# Fitting a helical minibinder to an aromatic patch on a Streptomyces protein

A tryptophan on a β-strand marks this site, alongside a second tryptophan, a phenylalanine and a neighbouring loop. The target was a twin-arginine translocation signal domain-containing protein from Streptomyces, and the binder was an 83-residue helical miniprotein. All structures and binding outcomes here were computed, and none was measured.

Target sequence: MDRRTLLRSAGSAAVAGSLGALGVSALATPAHAAPPGTINTDQVFVTTNRLTHAPNQRGSIVIEIRSGYYGGYQYGWGSIQGSGWDPRGWVWLDISTDGGRSWSFADATYLSDGTGYTHTSGWLTQSDPNYVFRASYDSNLRAVNPYVRSGIW

Starting binder: MKSKEELIEEAIKLLEEIKEKAEKLGKADEESIQQVQYIIGYLELFKKKLLKSGDYSEEVIKKIEEAILYAKYLKEYLESLSQ

Folding the sequences together gives this model.
């Protein structure tokens, strides 16, 4: 099941009826507040239905995108787990709106004396298949050639 | 545990390494410019998180702001070298 399809159905569906029946009520229902665009790391920790996407590994370091639900909406974030990373390094999240052709920095978490795992803030997913995430780890926050980078999700 | 000051100093150290490399070579590559842009993003987010949490001193916020200005100036310098 594609997360894009579920989000499109859950986040953009307007009224009971076919796609052509959006005129039964307002195009977007005002019955709920818009979800926050981001959730902090504590909120990521209490998400539900978490899944792992696009993992990559170099040495003992696994970098991945994870998803989970908060308040009924799906969020994605970058995570790092394992061991052997530089305690002066970073894990970070990039977002693309053009299917991975270009990327914008979204969030980073400075790594501690670390083994175990940590993660970035969570960012609301969108139904547009061109809206994608990647995560990276590097000791020097190198944008072009980080030590290890996840696939795209 | 790294202190807030240590986090800022690590970012400044990266900026200084980038500047020294560019000065030694007399030029800047695209990776260095993008790396500085990412450091600016990190510092701006760090400042925002500290202000939101309230767990900061005026001195720490001032140091972050100075580092951001230095990084922005360095980015312009590197861009001038790449022309």
């Amino acid at each position: 099941m594609d997360r894009r399809t579920l989000l499109r159905s859950a986040g953009s569906a307007a009224v009971a009826g076919s796609l052509g029946a959006l005129g039964v009520s307002a195009l977007a229902t005002p019955a709920h507040a818009a979800p926050p665009g981001t959730i902090n790391t504590d909120q990521v920790f209490v998400t539900t239905n978490r899944l792992t996407h696009a993992p990559n590994q170099r040495g003992s370091i696994v970098i991945e995108i994870r998803s989970g639900y908060y308040g009924g909406y799906q969020y994605g974030w970058g995570s790092i787990q394992g061991s052997g990373w530089d305690p002066r390094g970073w894990v970070w999240l990039d977002i693309s709106t053009d299917g991975g052709r270009s990327w914008s920095f979204a969030d980073a978490t400075y790594l501690s004396d670390g083994t175990g795992y940590t993660h970035t803030s969570g960012w609301l997913t969108q139904s547009d298949p061109n809206y994608v995430f990647r995560a990276s780890y590097d000791s020097n926050l190198r944008a072009v050639n980080p030590y290890v980078r996840s696939g795209i999700w | 545990m790294k202190s807030k000051e240590e986090l800022i100093e690590e970012a400044i150290k990266l900026l200084e390494e980038i500047k020294e490399k560019a000065e030694k070579l007399g030029k800047a590559d695209e990776e260095s410019i993008q790396q500085v842009q990412y450091i600016i993003g990190y510092l701006e987010l760090f400042k925002k998180k500290l202000l939101k949490s309230g767990d900061y001193s005026e001195e720490v916020i001032k140091k972050i702001e100075e580092a951001i200005l230095y990084a922005k100036y360095l980015k312009e310098y590197l861009e001038s070298l790449s022309q």

Initially, the binder's L14 and Y42 touched that tryptophan, target W90. Binder helix 2 also placed Y38 against target W92 and F105, and Q35 by the loop spanning N140 to N145. Each trial mutated the best binder so far, called the baseline.

## Trial 1: K27E and Y38R

With K27E and Y38R, the design was far less likely to bind, by the model. No reliable pose emerged. Loop residue K27 had no steady contact, whereas Y38 had packed against target W92, D94, F105 and A143 and hydrogen-bonded to D94. Arginine may have filled that aromatic space poorly, though the mutations were not separated.

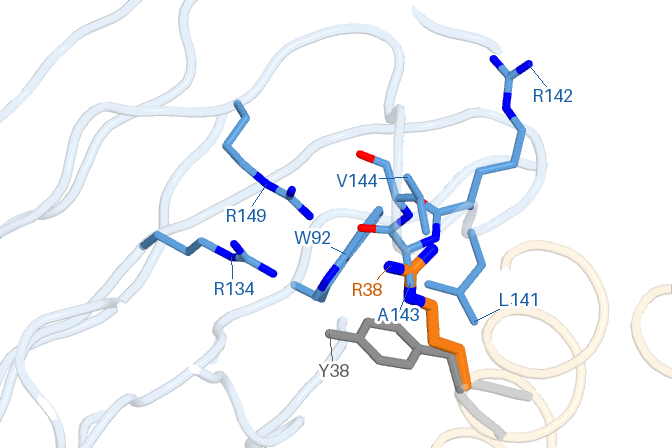
Y38R overlaid on the baseline pose near target W92, R134 and A143, with the old side chain gray, the new one orange and the target blue. Throughout, dashed lines are the polar contacts of just the one model drawn; only those that persist from model to model count as bonds in the text.

## Trial 2: L14V and K49S

L14V with K49S underperformed severely in silico. The model could not place the binder with confidence. On helix 1, L14 had touched target W90 and N140; on helix 2, K49 had formed a salt bridge with target D107. Valine has less reach and serine no charge, so either change could have mattered.

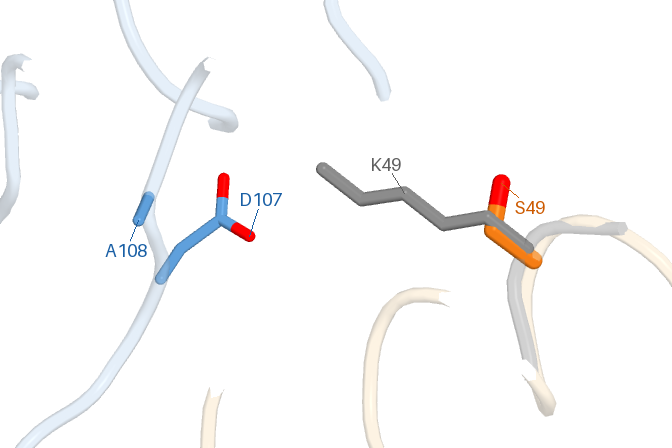
K49S overlaid on the baseline pose beside target D107 and A108.

## Trial 3: L14I, G41A, Y42F and L45V

Under L14I, G41A, Y42F and L45V, the modelled interface improved greatly. This became the baseline. The pose shifted, and F42 kept tyrosine's contacts with target W90 and A108 while adding W92, F105, L141 and A143. Shedding the hydroxyl plausibly let the ring settle into these nonpolar surroundings.

Binder A41 rested on target F105, which glycine had only grazed, and V45 kept F105 while leaving D107. I14 moved to target L141, and binder Q35 now hydrogen-bonded to the backbone of L141 and A143. No single mutation could be credited.

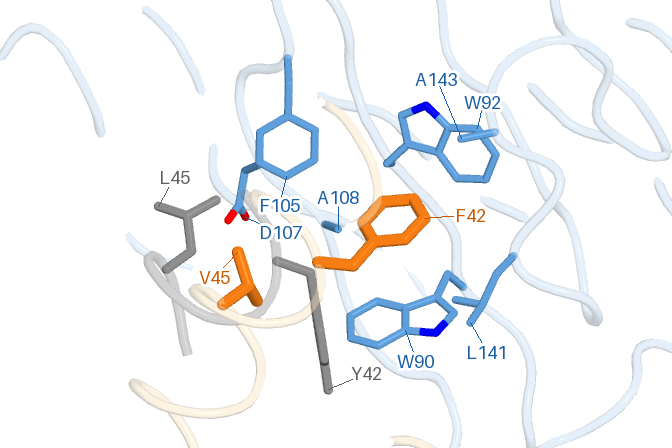
Y42F and L45V among target W90, W92, F105 and L141.

## Trial 4: A11L and F42Y

The modelled interface deteriorated sharply with A11L and F42Y. The pose became uncertain. A11, on helix 1, had just brushed target L141. Leucine may have crowded that spot, or the restored hydroxyl at 42 may have suited the new packing poorly.

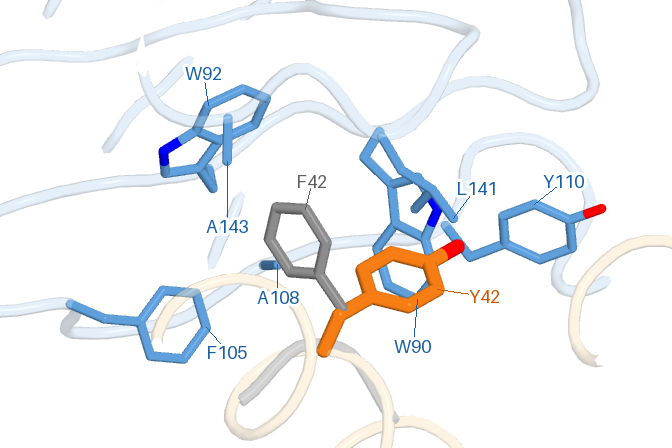
F42Y overlaid on the baseline pose near target W90, W92 and L141.

## Trial 5: Y38F

Y38F underperformed the baseline in silico. The ring still packed on target W92, F105 and A143 and gained L141, but the hydrogen bonds to D94 and R134 disappeared. This single change suggested that the hydroxyl was useful where the aromatic patch met charged residues.

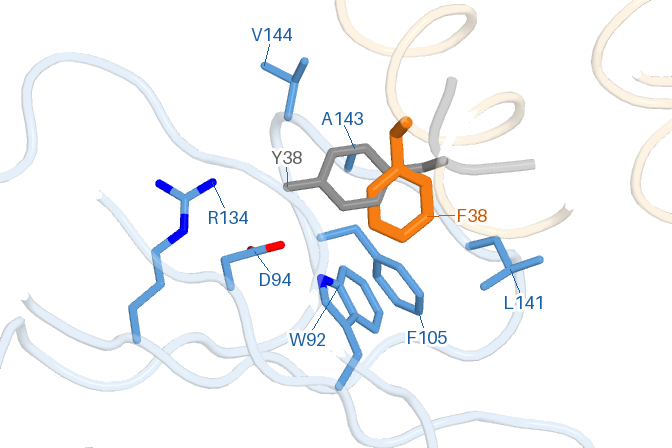
Y38F near target W92, D94, F105 and R134.

## Trial 6: Q35M and F46Y

By the model, Q35M and F46Y made binding much less likely. No dependable pose remained. Methionine could not reproduce Q35's hydrogen bonds to the target loop, while tyrosine added a polar group where binder F46 had lain against target W90 and Y110. Either could have been costly.

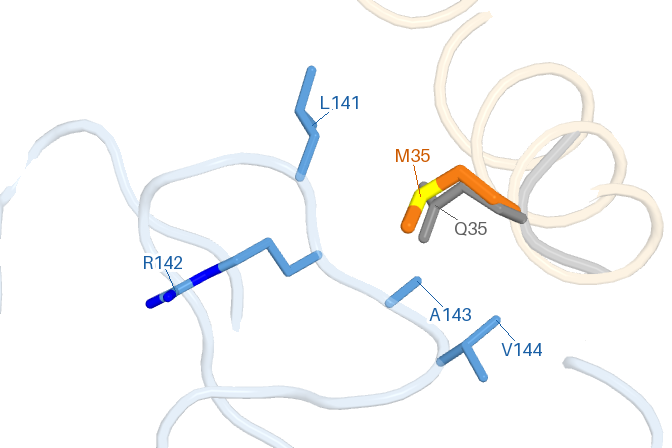
Q35M overlaid on the baseline pose beside target L141 to V144.

## Trial 7: Q34N and K49F

Q34N and K49F underperformed by a wide margin in silico. The binder's placement was unresolved. Q34 had hardly reached target V144, but K49 was paired with target D113 in this baseline. Losing that salt bridge seemed the likelier cause, although it was not tested alone.

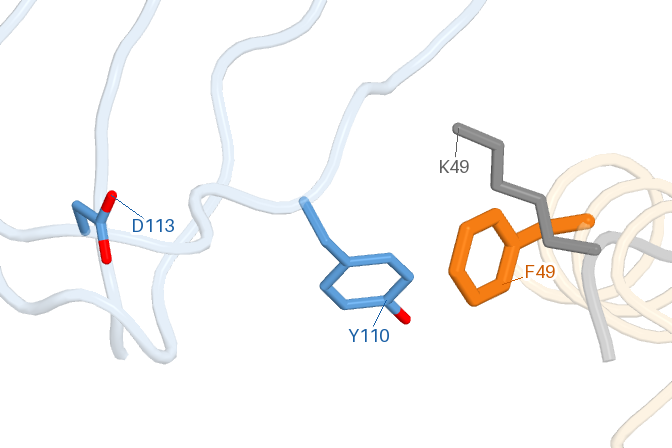
K49F near target Y110 and D113.

## Trial 8: E31L

With E31L, the modelled interface deteriorated. On helix 2, leucine preserved glutamate's packing on target V144 but lost its hydrogen bond to N145, and binder L7 slipped off target W90. Nonpolar contact alone apparently did not replace the polar one.

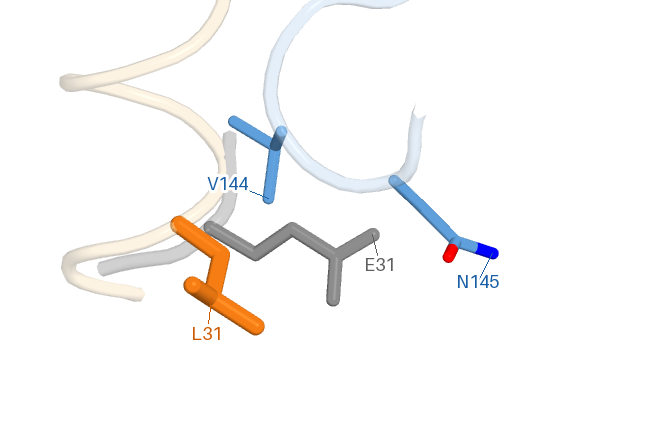
E31L beside target V144 and N145.

## Trial 9: Q35D and F42L

The design carrying Q35D and F42L was far less likely to bind, by the model. It had no credible pose. Aspartate changed the length and charge of a residue bonded to the target loop, and leucine removed the ring lying among target W90, W92 and F105. This trial could not distinguish their effects.

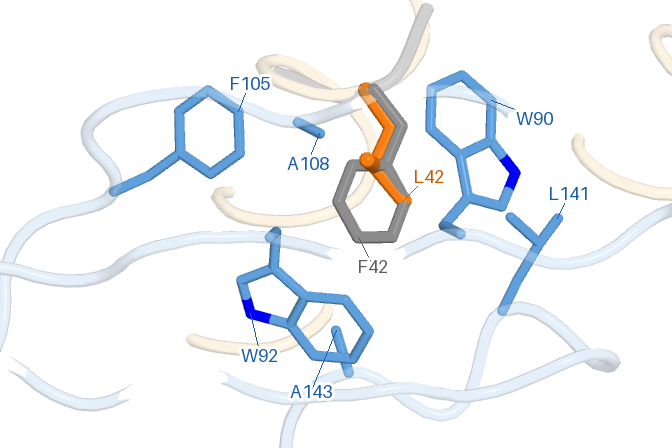
F42L overlaid on the baseline pose among target W90, W92 and F105.

## Trial 10: A41I

A41I alone made the modelled interface deteriorate drastically. The model found no convincing pose. Alanine had sat directly against target F105, so the larger, branched isoleucine probably did not fit between helix and strand.

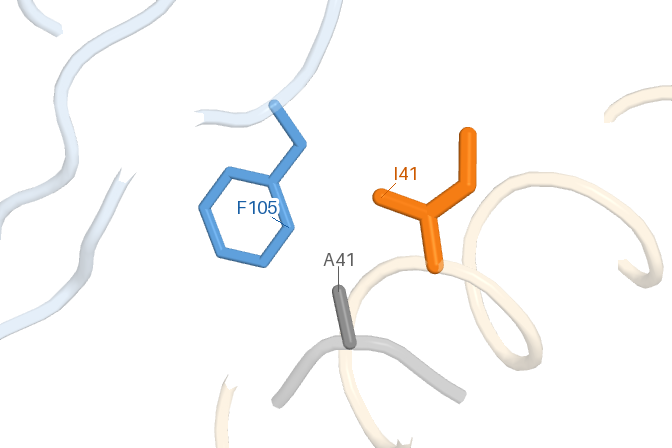
A41I beside target F105.

## Trial 11: Q35D and K52E

Q35D with K52E outperformed the baseline in silico. Both were carried forward. Where glutamine had bonded to the backbone of target L141 and A143, D35 bonded to that of A143 and V144 and packed on R142 and V144. A carboxylate is well suited to accepting hydrogen bonds from backbone NH groups.

Binder I39 gained target L141, K49 paired with D107, and Y38 lost its bond to R134. Residue 52 had no steady contact before or after, though a contribution could not be excluded. In hindsight, F42L was the likelier liability in trial 9.

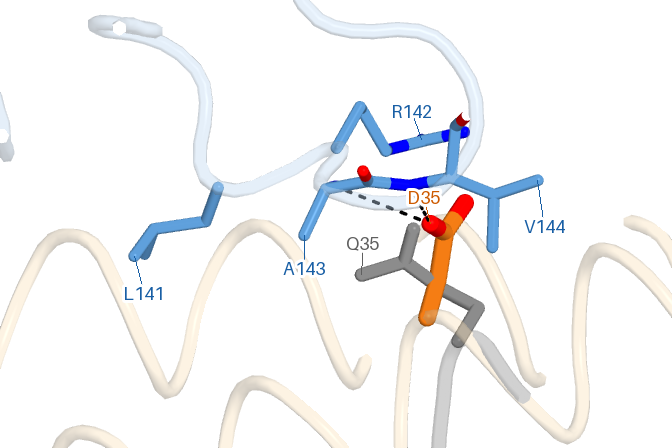
Q35D beside target L141, R142, A143 and V144.

## Trial 12: Y38F

On the new baseline, Y38F underperformed heavily in silico. The ring again gained target L141 but lost the D94 hydrogen bond, and binder F42 lost contact with target W92. With the R134 bond already absent, this pointed to D94 as the hydroxyl's important partner.

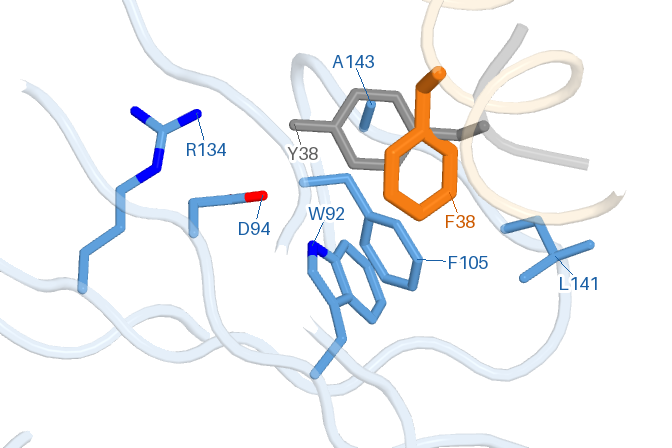
Y38F near target W92, D94, F105 and L141.

## Trial 13: A11V

With A11V, the modelled interface improved. It became the baseline. Valine packed against target L141, which alanine had scarcely reached, apparently filling a small gap. Binder I14 traded target R142 for N140, and the gain came despite losing binder E17's salt bridge to R142. Leucine's extra length may have been excessive in trial 4, but F42Y confounded that comparison.

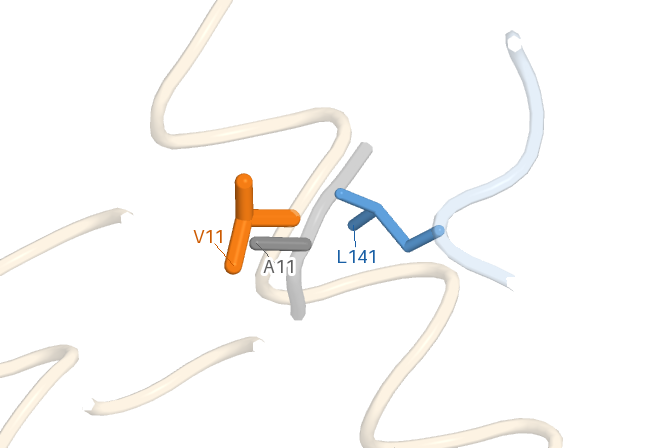
A11V beside target L141.

## Trial 14: K2R, E10D, I39R and F42K

K2R, E10D, I39R and F42K left the design much less likely to bind, by the model. No pose could be trusted. K2 and E10 had lain by target R88, and their replacements conserved charge. The other mutations put positive charges where I39 and F42 had met target L141 and the aromatic patch, a more plausible source of trouble.

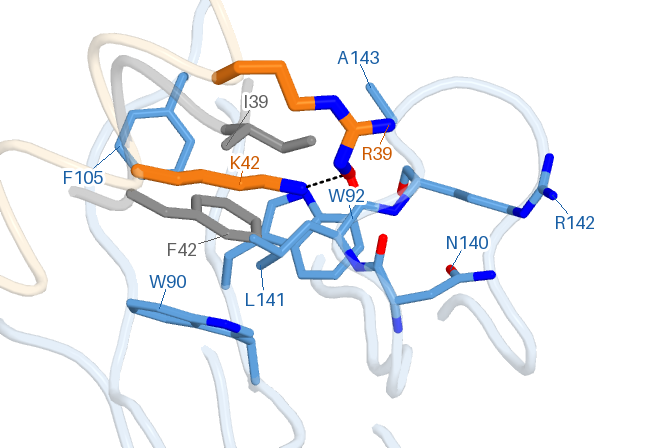
F42K and I39R near target W90, W92, F105 and L141.

## Trial 15: F42Y, V45S, L51K and L78V

The modelled interface deteriorated steeply with F42Y, V45S, L51K and L78V. Docking was again uncertain. Positions 42 and 45 had both covered target F105, and each gained a hydroxyl that might have been costly to bury. L51 and helix 3's L78 had no steady target contacts, but changing them might have disturbed the binder's fold.

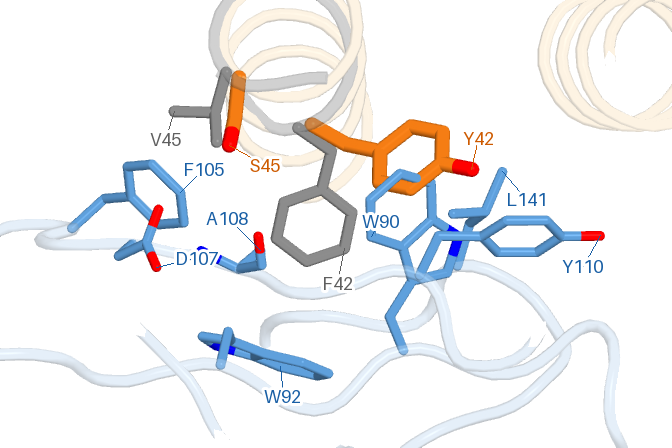
F42Y and V45S overlaid on the baseline pose near target W90, F105 and D107.

## Trial 16: D35F, Y38I, F42M and F46V

D35F, Y38I, F42M and F46V together underperformed badly in silico. No reliable arrangement was found. They removed the groups that hydrogen-bonded to the target loop and D94, along with the rings facing W90, W92 and F105. Hydrophobicity alone seemed insufficient, though blame could not be assigned individually.

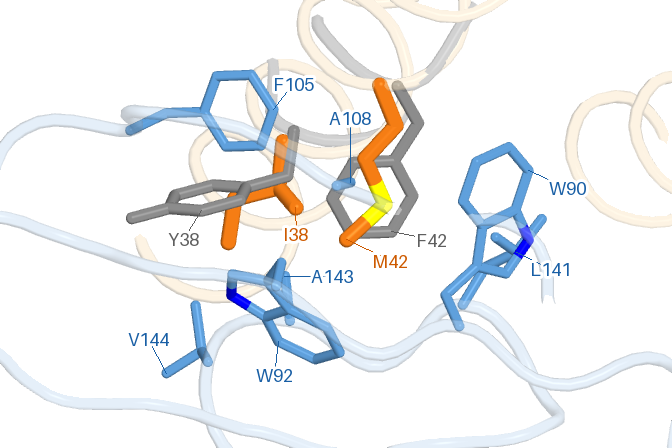
F42M and Y38I overlaid on the baseline pose near target W90, W92 and F105.

## What the predictions favor

The best design came from trial 13 and carried A11V, L14I, Q35D, G41A, Y42F, L45V and K52E. By the model, it was far more likely to bind than the start, with a confidently predicted interface.

Final binder: MKSKEELIEEVIKILEEIKEKAEKLGKADEESIQDVQYIIAFLEVFKKKLLESGDYSEEVIKKIEEAILYAKYLKEYLESLSQ

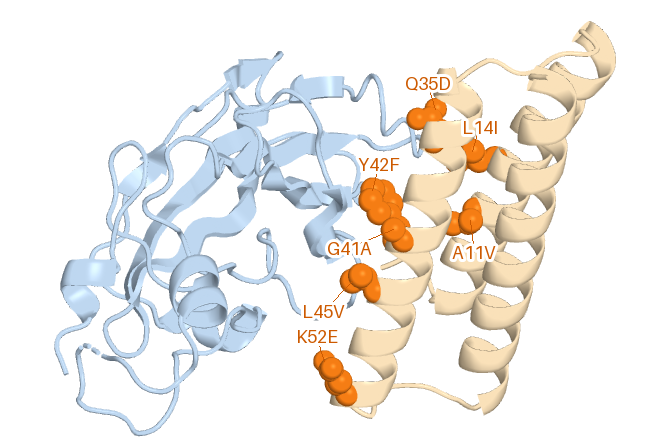
The final complex, with the target pale blue, the binder pale orange and side chains differing from the start as orange spheres.

The predictions favored an aromatic centre on helix 2: F42 among target W90, W92 and F105, F46 against W90 and Y110, and Y38 with its hydroxyl bonded to D94. Around it, they favored aliphatic residues of matching size, with A41 and V45 on target F105, and V11, I14 and I39 on L141. At the edges, they favored hydrogen-bond acceptors, D35 for the loop backbone and E31 for N145, and a positive K49 near D107.

Single mutations argued against removing the hydroxyl at 38, adding bulk at 41 or making 31 nonpolar. Combined mutations suggested, less firmly, avoiding charge at 39 or 42, any replacement of F42, and loss of the lysine at 49.